Q: The target is the DUF1893 domain-containing protein from a Candidatus Woesearchaeota archaeon.

Target sequence: MLDKLRDRSLVVIKDGNIIFESDKDRLRPIIMCINKQDIRGSIVLDKVVGLAAAKLFAFAKVKKVYAKIASKAAVNYLGGNIRAQKIVDNVMNDDMTEICPMERLAEKIDSKELFEKLNK

Starting minibinder: QDLKAEAKLAEEKLEADLDPLFEKQEAKQKKKGPPKSKYRYADDDSPKEELFWRQIFDLIDSVADLINNQKFSSAAFDKLFAKADANMMPVLQQ

The two are predicted to dock like this:
Amino acid sequence: MLDKLRDRSLVVIKDGNIIFESDKDRLRPIIMCINKQDIRGSIVLDKVVGLAAAKLFAFAKVKKVYAKIASKAAVNYLGGNIRAQKIVDNVMNDDMTEICPMERLAEKIDSKELFEKLNK
Amino acid sequence: QDLKAEAKLAEEKLEADLDPLFEKQEAKQKKKGPPKSKYRYADDDSPKEELFWRQIFDLIDSVADLINNQKFSSAAFDKLFAKADANMMPVLQQ
């Protein structure tokens, strides 16, 4: 049981099994997961789900997302396929001075384009 | 084949029982009025929010353990879920 300094930030469950997990933040773990695994129909727990993450999960055809924190845009995008403990206006940069650049990119392009740009 | 059926049942029960817990959290936030919070990827959550999230992960780990040891059943799941739910209550009553 992990009860130390850091918990997992991403867990993917398919057919009742944990098939991917990461303690790393942001979008990279999601990209790695999609490249390593077929996560169609899976259940995802993710600590922070903004619009970018939501579009990546939709691109991968995830069945359900349980987020600790989700942005309003992510909730609107995934609709009934997401539940969140806390809903916030925006995912911010580390300085809390502006909206995270990946969120602005996610507003402009569809889910396939977003995956292709981030999977470089 | 029976293991696949047990895993699918576990997944269905997990969804069925987690949705109401999360819906309650969402409803509480809506009743508070417009949210003012902004969030970065760094973790700034309160002890209550952290406890809720930790209980969800503990439940998932326990369910996966039951499946991996071929001990999953609806009754075993209900016991795990009741324990997770009860662990959240002492924080609320503090």

A: Every structure and outcome discussed here is a computational prediction rather than a measurement.

Q: What does round 1, Y39F+R54Q in the binder, do?

A: It is predicted to be neutral, so the starting design remains the parent sequence. Loop residue Y39 rests against target V48, I69 and V88 and makes backbone hydrogen bonds with N90 and M92; phenylalanine instead lies against M92 and M96. In helix 2, Q54 gives up the salt bridge to target D7. The contacts don't explain why these losses are tolerated.

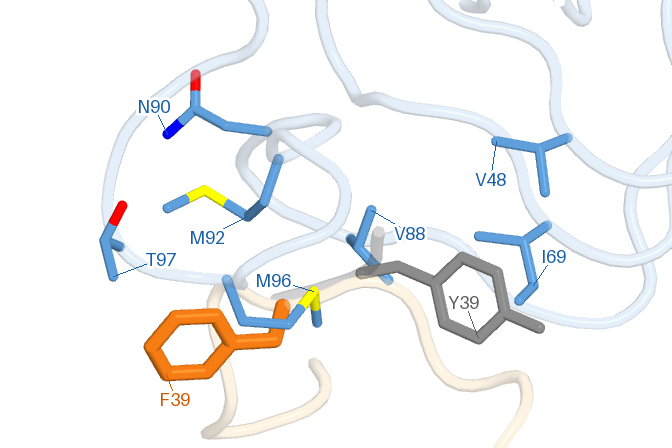
Y39F near target V48, I69, M92 and M96, with the old side chain gray, the new one orange and the target blue. Dashes in these pictures mark polar contacts in a single prediction; a bond that most other predictions lack is treated as absent in the text.

Q: And L18W+D19W in round 2?

A: The pair is predicted to be strongly deleterious, with no reliable binding arrangement. Both helix 1 residues originally touch target Y66, and D19 also hydrogen-bonds to it and pairs with target K64. Two tryptophans remove that charge and may crowd the site.

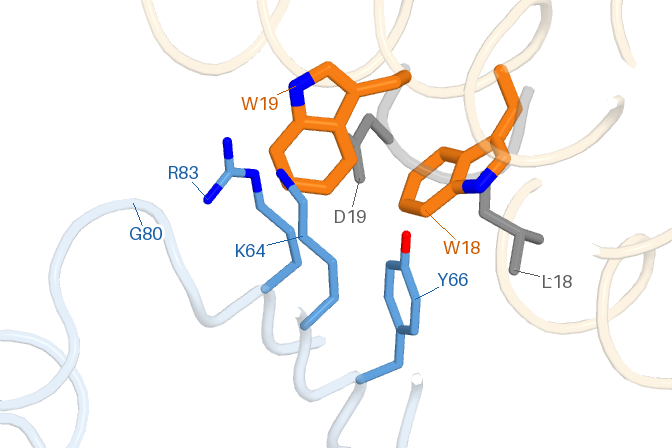
L18W+D19W beside target K64, Y66 and R83.

Q: Round 3 is E26R+K38Q+F57L. What happens?

A: This is predicted to be strongly beneficial, and it becomes the parent sequence. In helix 1, R26 trades a hydrogen bond to the target A84 backbone for contact with I87. Loop residue Q38 keeps target M92, adds M96 and hydrogen-bonds to N90. In helix 2, L57 keeps target R8 and L45 while exchanging V11 for D7. Any of the three could be responsible.

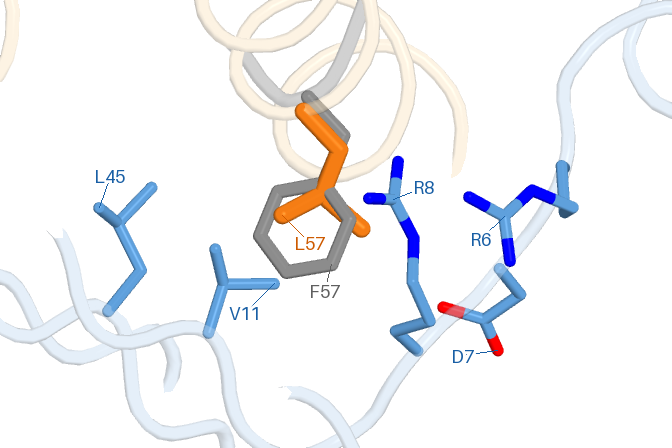
F57L among target D7, R8, V11 and L45.

Q: What about E23R+Y39L in round 4?

A: A strongly deleterious effect is predicted, and the binder's placement becomes uncertain. E23, in helix 1, forms a salt bridge with target R83, which an arginine would probably repel. Leucine may also fill the hydrophobic site of binder Y39 less well.

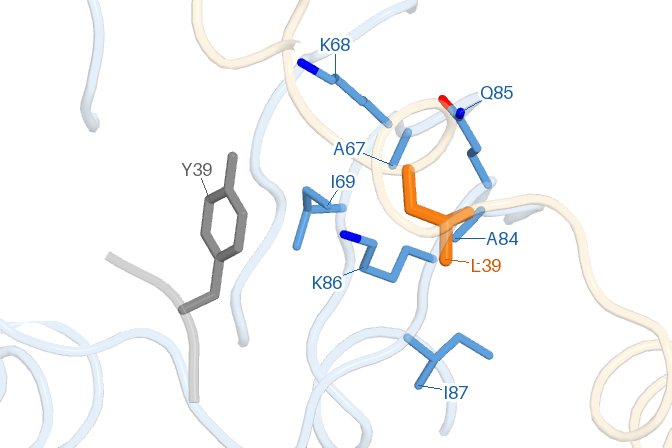
Y39L overlaid on the parent pose, near target K68, I69 and I87.

Q: How does round 5, E15S+Y39I, fare?

A: It is predicted to be deleterious. Serine in helix 1 loses the salt bridge to target K63. I39 preserves the backbone hydrogen bonds and touches target I69, V88 and V91, but no longer V48. Either loss could matter.

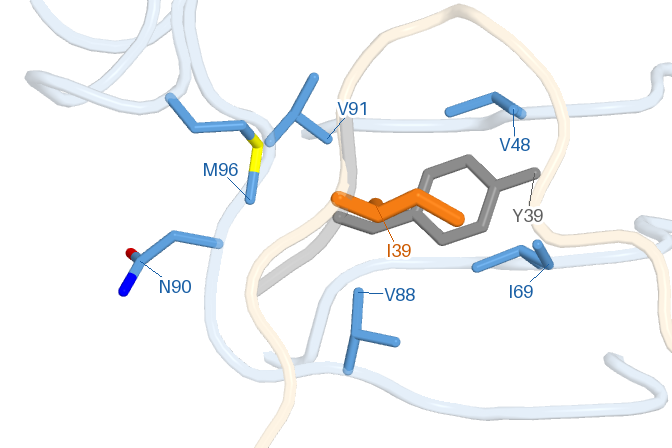
Y39I beside target V48, I69, V88 and V91.

Q: Round 6 brings E23K+Q55L. With what result?

A: The prediction is strongly deleterious, with no dependable complex. Lysine again puts a positive charge opposite target R83. In helix 2, Q55 touches target L5, a neighbor that should suit leucine, so charge is the easier explanation, though it isn't isolated.

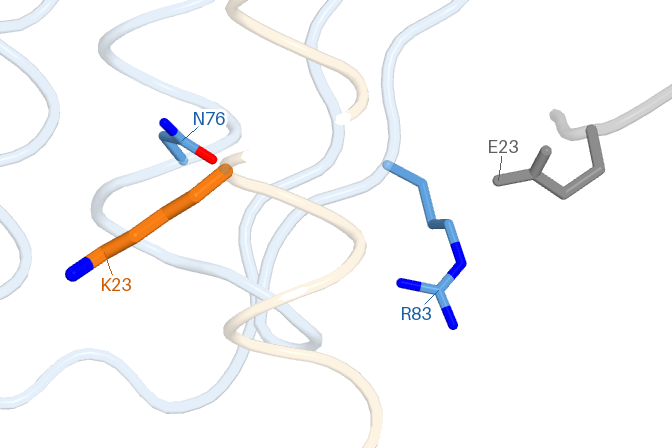
E23K overlaid on the parent pose, near target N76 and R83.

Q: And round 7, L14R+Q55N?

A: These replacements are predicted to be strongly deleterious, leaving the docking unresolved. Binder L14, in helix 1, only grazes target Y66, and the shorter N55 might not reach target L5. Such modest contacts don't account for so large an effect.

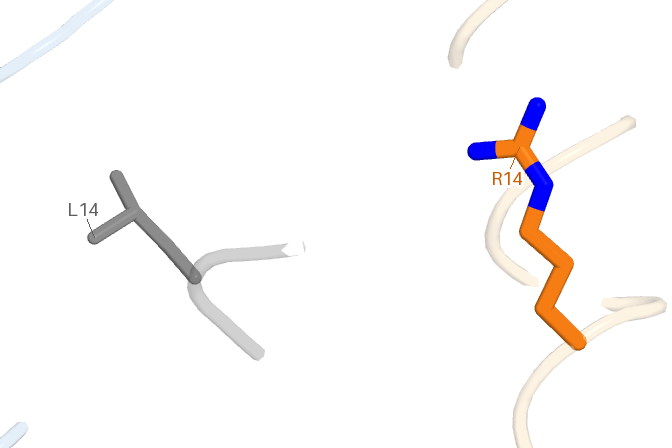
L14R overlaid on the parent pose, with no target residue close enough to show.

Q: What comes of A7V+S37Q+R40Q in round 8?

A: The set is predicted to be deleterious. V7, in helix 1, keeps target D15 and adds G16, while Q37 retains the loop's backbone hydrogen bond with target D89. The visible loss is at Q40, which keeps target M96 but drops arginine's hydrogen bond to the D94 backbone, a plausible cause.

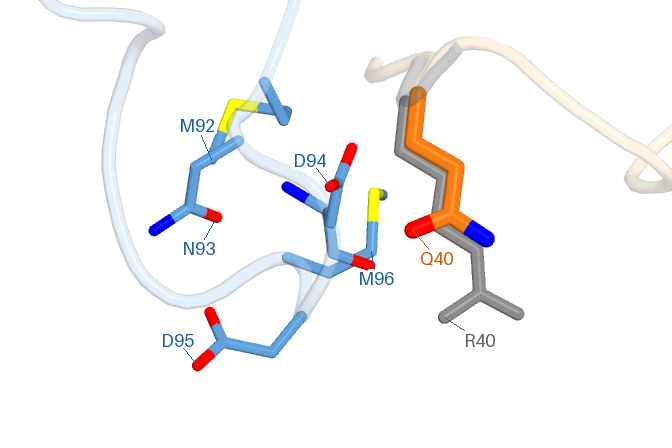
R40Q next to target D94 and M96.

Q: Round 9 is S37H+L57S+I60W. How does it go?

A: It is predicted to be strongly deleterious, and no trustworthy arrangement emerges. Binder L57 and I60 both cover target L45, with I60 also meeting I13 and I18. Serine removes hydrophobic surface, tryptophan may be too bulky, and H37 could disturb the pairing with target D89.

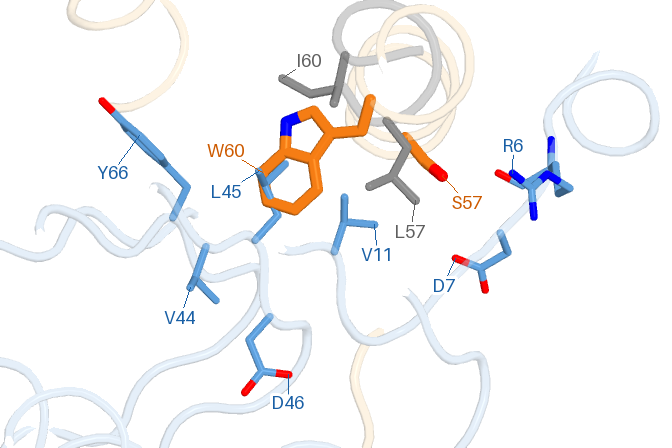
L57S+I60W overlaid on the parent pose, near target D7, V11 and L45.

Q: What does S37H+L57F+N68Y do in round 10?

A: The predicted effect is deleterious. H37 loses the backbone bond to target D89, and F57 returns to its original contacts. Y68, in helix 2, finds no lasting partner where asparagine brushed target N17. Binder Y39 and A64 also lose target V48 and I18, respectively, so the reversion alone can't be blamed.

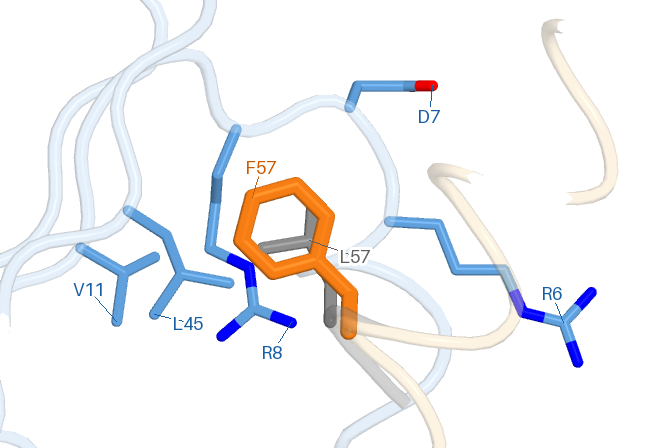
L57F among target D7, R8, V11 and L45.

Q: And F52Y+Q55N in round 11?

A: Together they are predicted to be strongly deleterious, with no convincing complex. F52, in helix 2, lies against target Q85, where an added hydroxyl may fit poorly. All three variants replacing binder Q55 fare badly, but each carries another replacement.

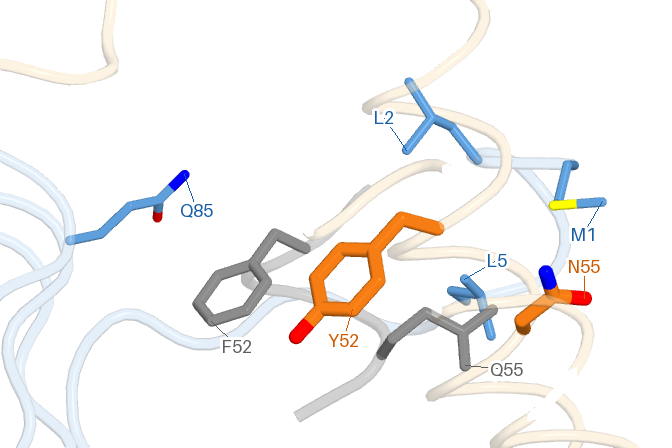
F52Y+Q55N overlaid on the parent pose, near target L5 and Q85.

Q: Round 12 is P35A+I67V. What is the outcome?

A: It is predicted to be beneficial, and both replacements join the parent sequence. Loop position 35 has no stable target contact before or after, and V67, in helix 2, touches target G16 just as isoleucine does. The contacts leave the gain unexplained.

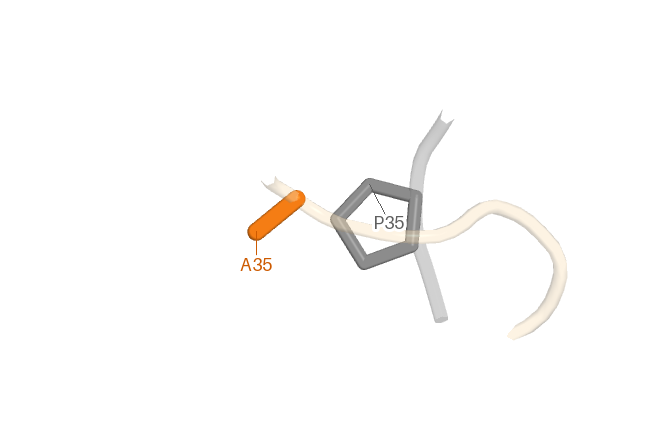
P35A, with no target residue near enough to draw.

Q: How about E15F+K36H+E50Y in round 13?

A: This combination is predicted to be deleterious. F15 lies against target K63 and K64 but cannot form a salt bridge, and binder E11 loses its own bridge to K63. Y50, in helix 2, forfeits the bridge to target K68. Loop position 36 stays free of lasting contacts. Lost charge pairing probably matters.

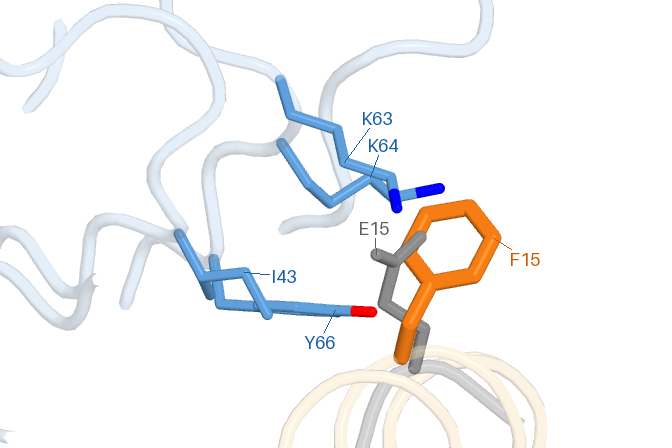
E15F beside target I43, K63 and K64.

Q: What follows from D19L+F22V in round 14?

A: The replacements are predicted to be strongly deleterious, and the binder has no well-defined placement. In the parent sequence, D19 bridges target K64 and R83, while F22, also in helix 1, spreads across target Y66, R83, A84 and Q85. Leucine lacks the charge, and valine probably covers too little.

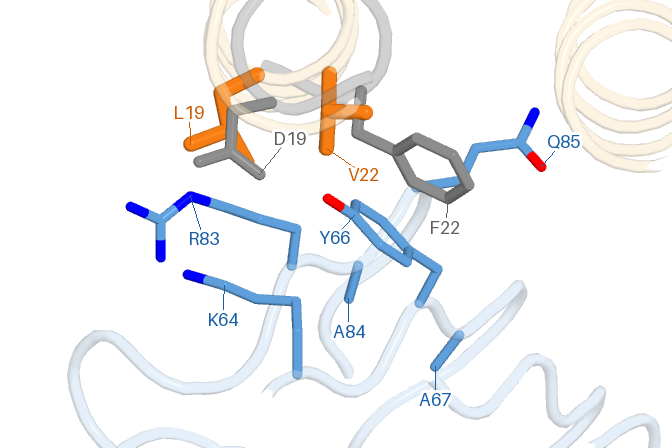
D19L+F22V near target K64, Y66, R83 and Q85.

Q: And round 15, A7L+E49Q+W53H?

A: It is predicted to be strongly deleterious. L7 still touches target D15. In helix 2, Q49 keeps its backbone hydrogen bond to target Q85 but loses the salt bridge with K86. W53 hydrogen-bonds to target D7 and the R8 backbone and contacts L45, D46, K47, A67 and K68; the smaller histidine retains only L45 and K68. That loss looks important, though it isn't tested alone.

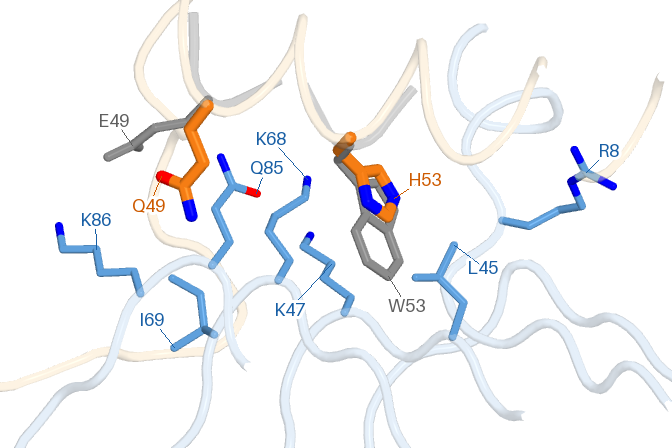
E49Q+W53H near target R8, L45, K68 and K86.

Q: What does round 16, L18Y+D61N, give?

A: A strongly deleterious result is predicted, without a credible binding arrangement. As with tryptophan, a large ring at binder position 18 may crowd target Y66. In helix 2, N61 removes the charge that pairs with target R8.

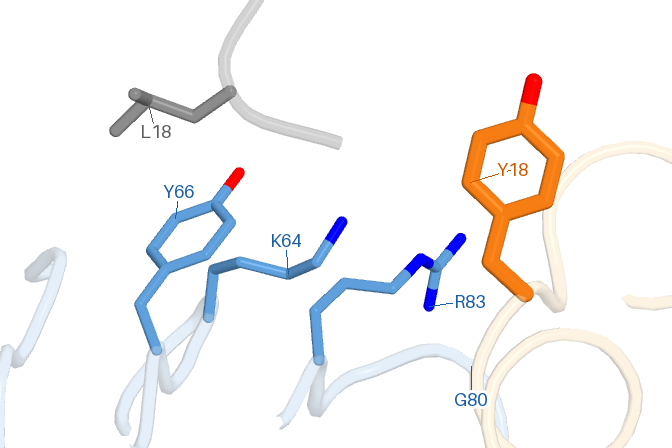
L18Y overlaid on the parent pose, near target K64 and Y66.

Q: Round 17 is E11G+E23M+D45F. How does it fare?

A: It is predicted to be deleterious. Glycine in helix 1 loses hydrogen bonds to the target D15 and G16 backbone and the salt bridge to K63. M23 merely skims target R83. Loop residue F45 touches target K68 and I69 but gives up the bridge to K68. Extra hydrophobic contact apparently doesn't repay these losses.

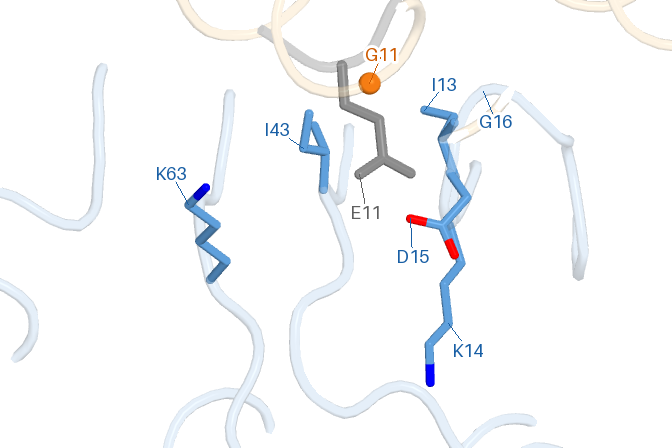
E11G near target D15, G16, I43 and K63.

Q: Which design comes out best?

A: The round 12 design, carrying E26R+P35A+K38Q+F57L+I67V. It is predicted to be far better than the start, with a confidently modelled interface.

Final sequence: QDLKAEAKLAEEKLEADLDPLFEKQRAKQKKKGPAKSQYRYADDDSPKEELFWRQILDLIDSVADLVNNQKFSSAAFDKLFAKADANMMPVLQQ

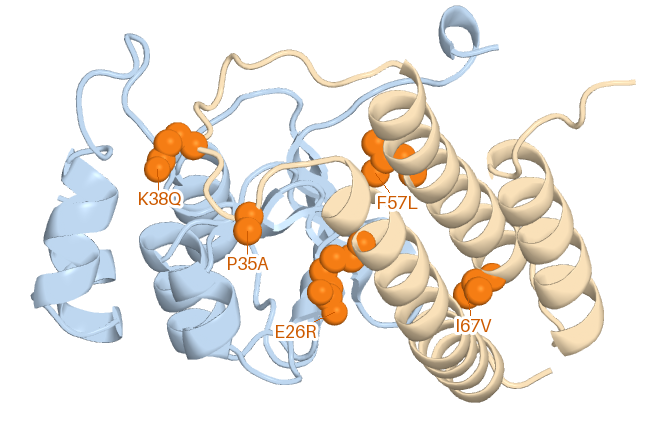
The final complex, with the target pale blue, the binder pale orange and the replaced side chains as orange spheres.

Q: What does this target want from a binder?

A: The predictions favor acidic side chains facing its lysines and arginines: binder E11 and E15 at K63, D19 and E23 at K64 and R83, D45 and E50 at K68, E49 at K86, and D61 at R8. They favor binder L18 and F22 against target Y66, and W53, L57 and I60 over target L45. In the loop, they favor backbone pairing through S37 and Y39, an aromatic ring at 39, and hydrogen bonds from Q38 and R40.

They disfavor removing or reversing those acidic charges, enlarging binder positions 18 and 60, shrinking 22 and 53, and replacing Q55. Since every round combines replacements, each single-position preference remains an inference.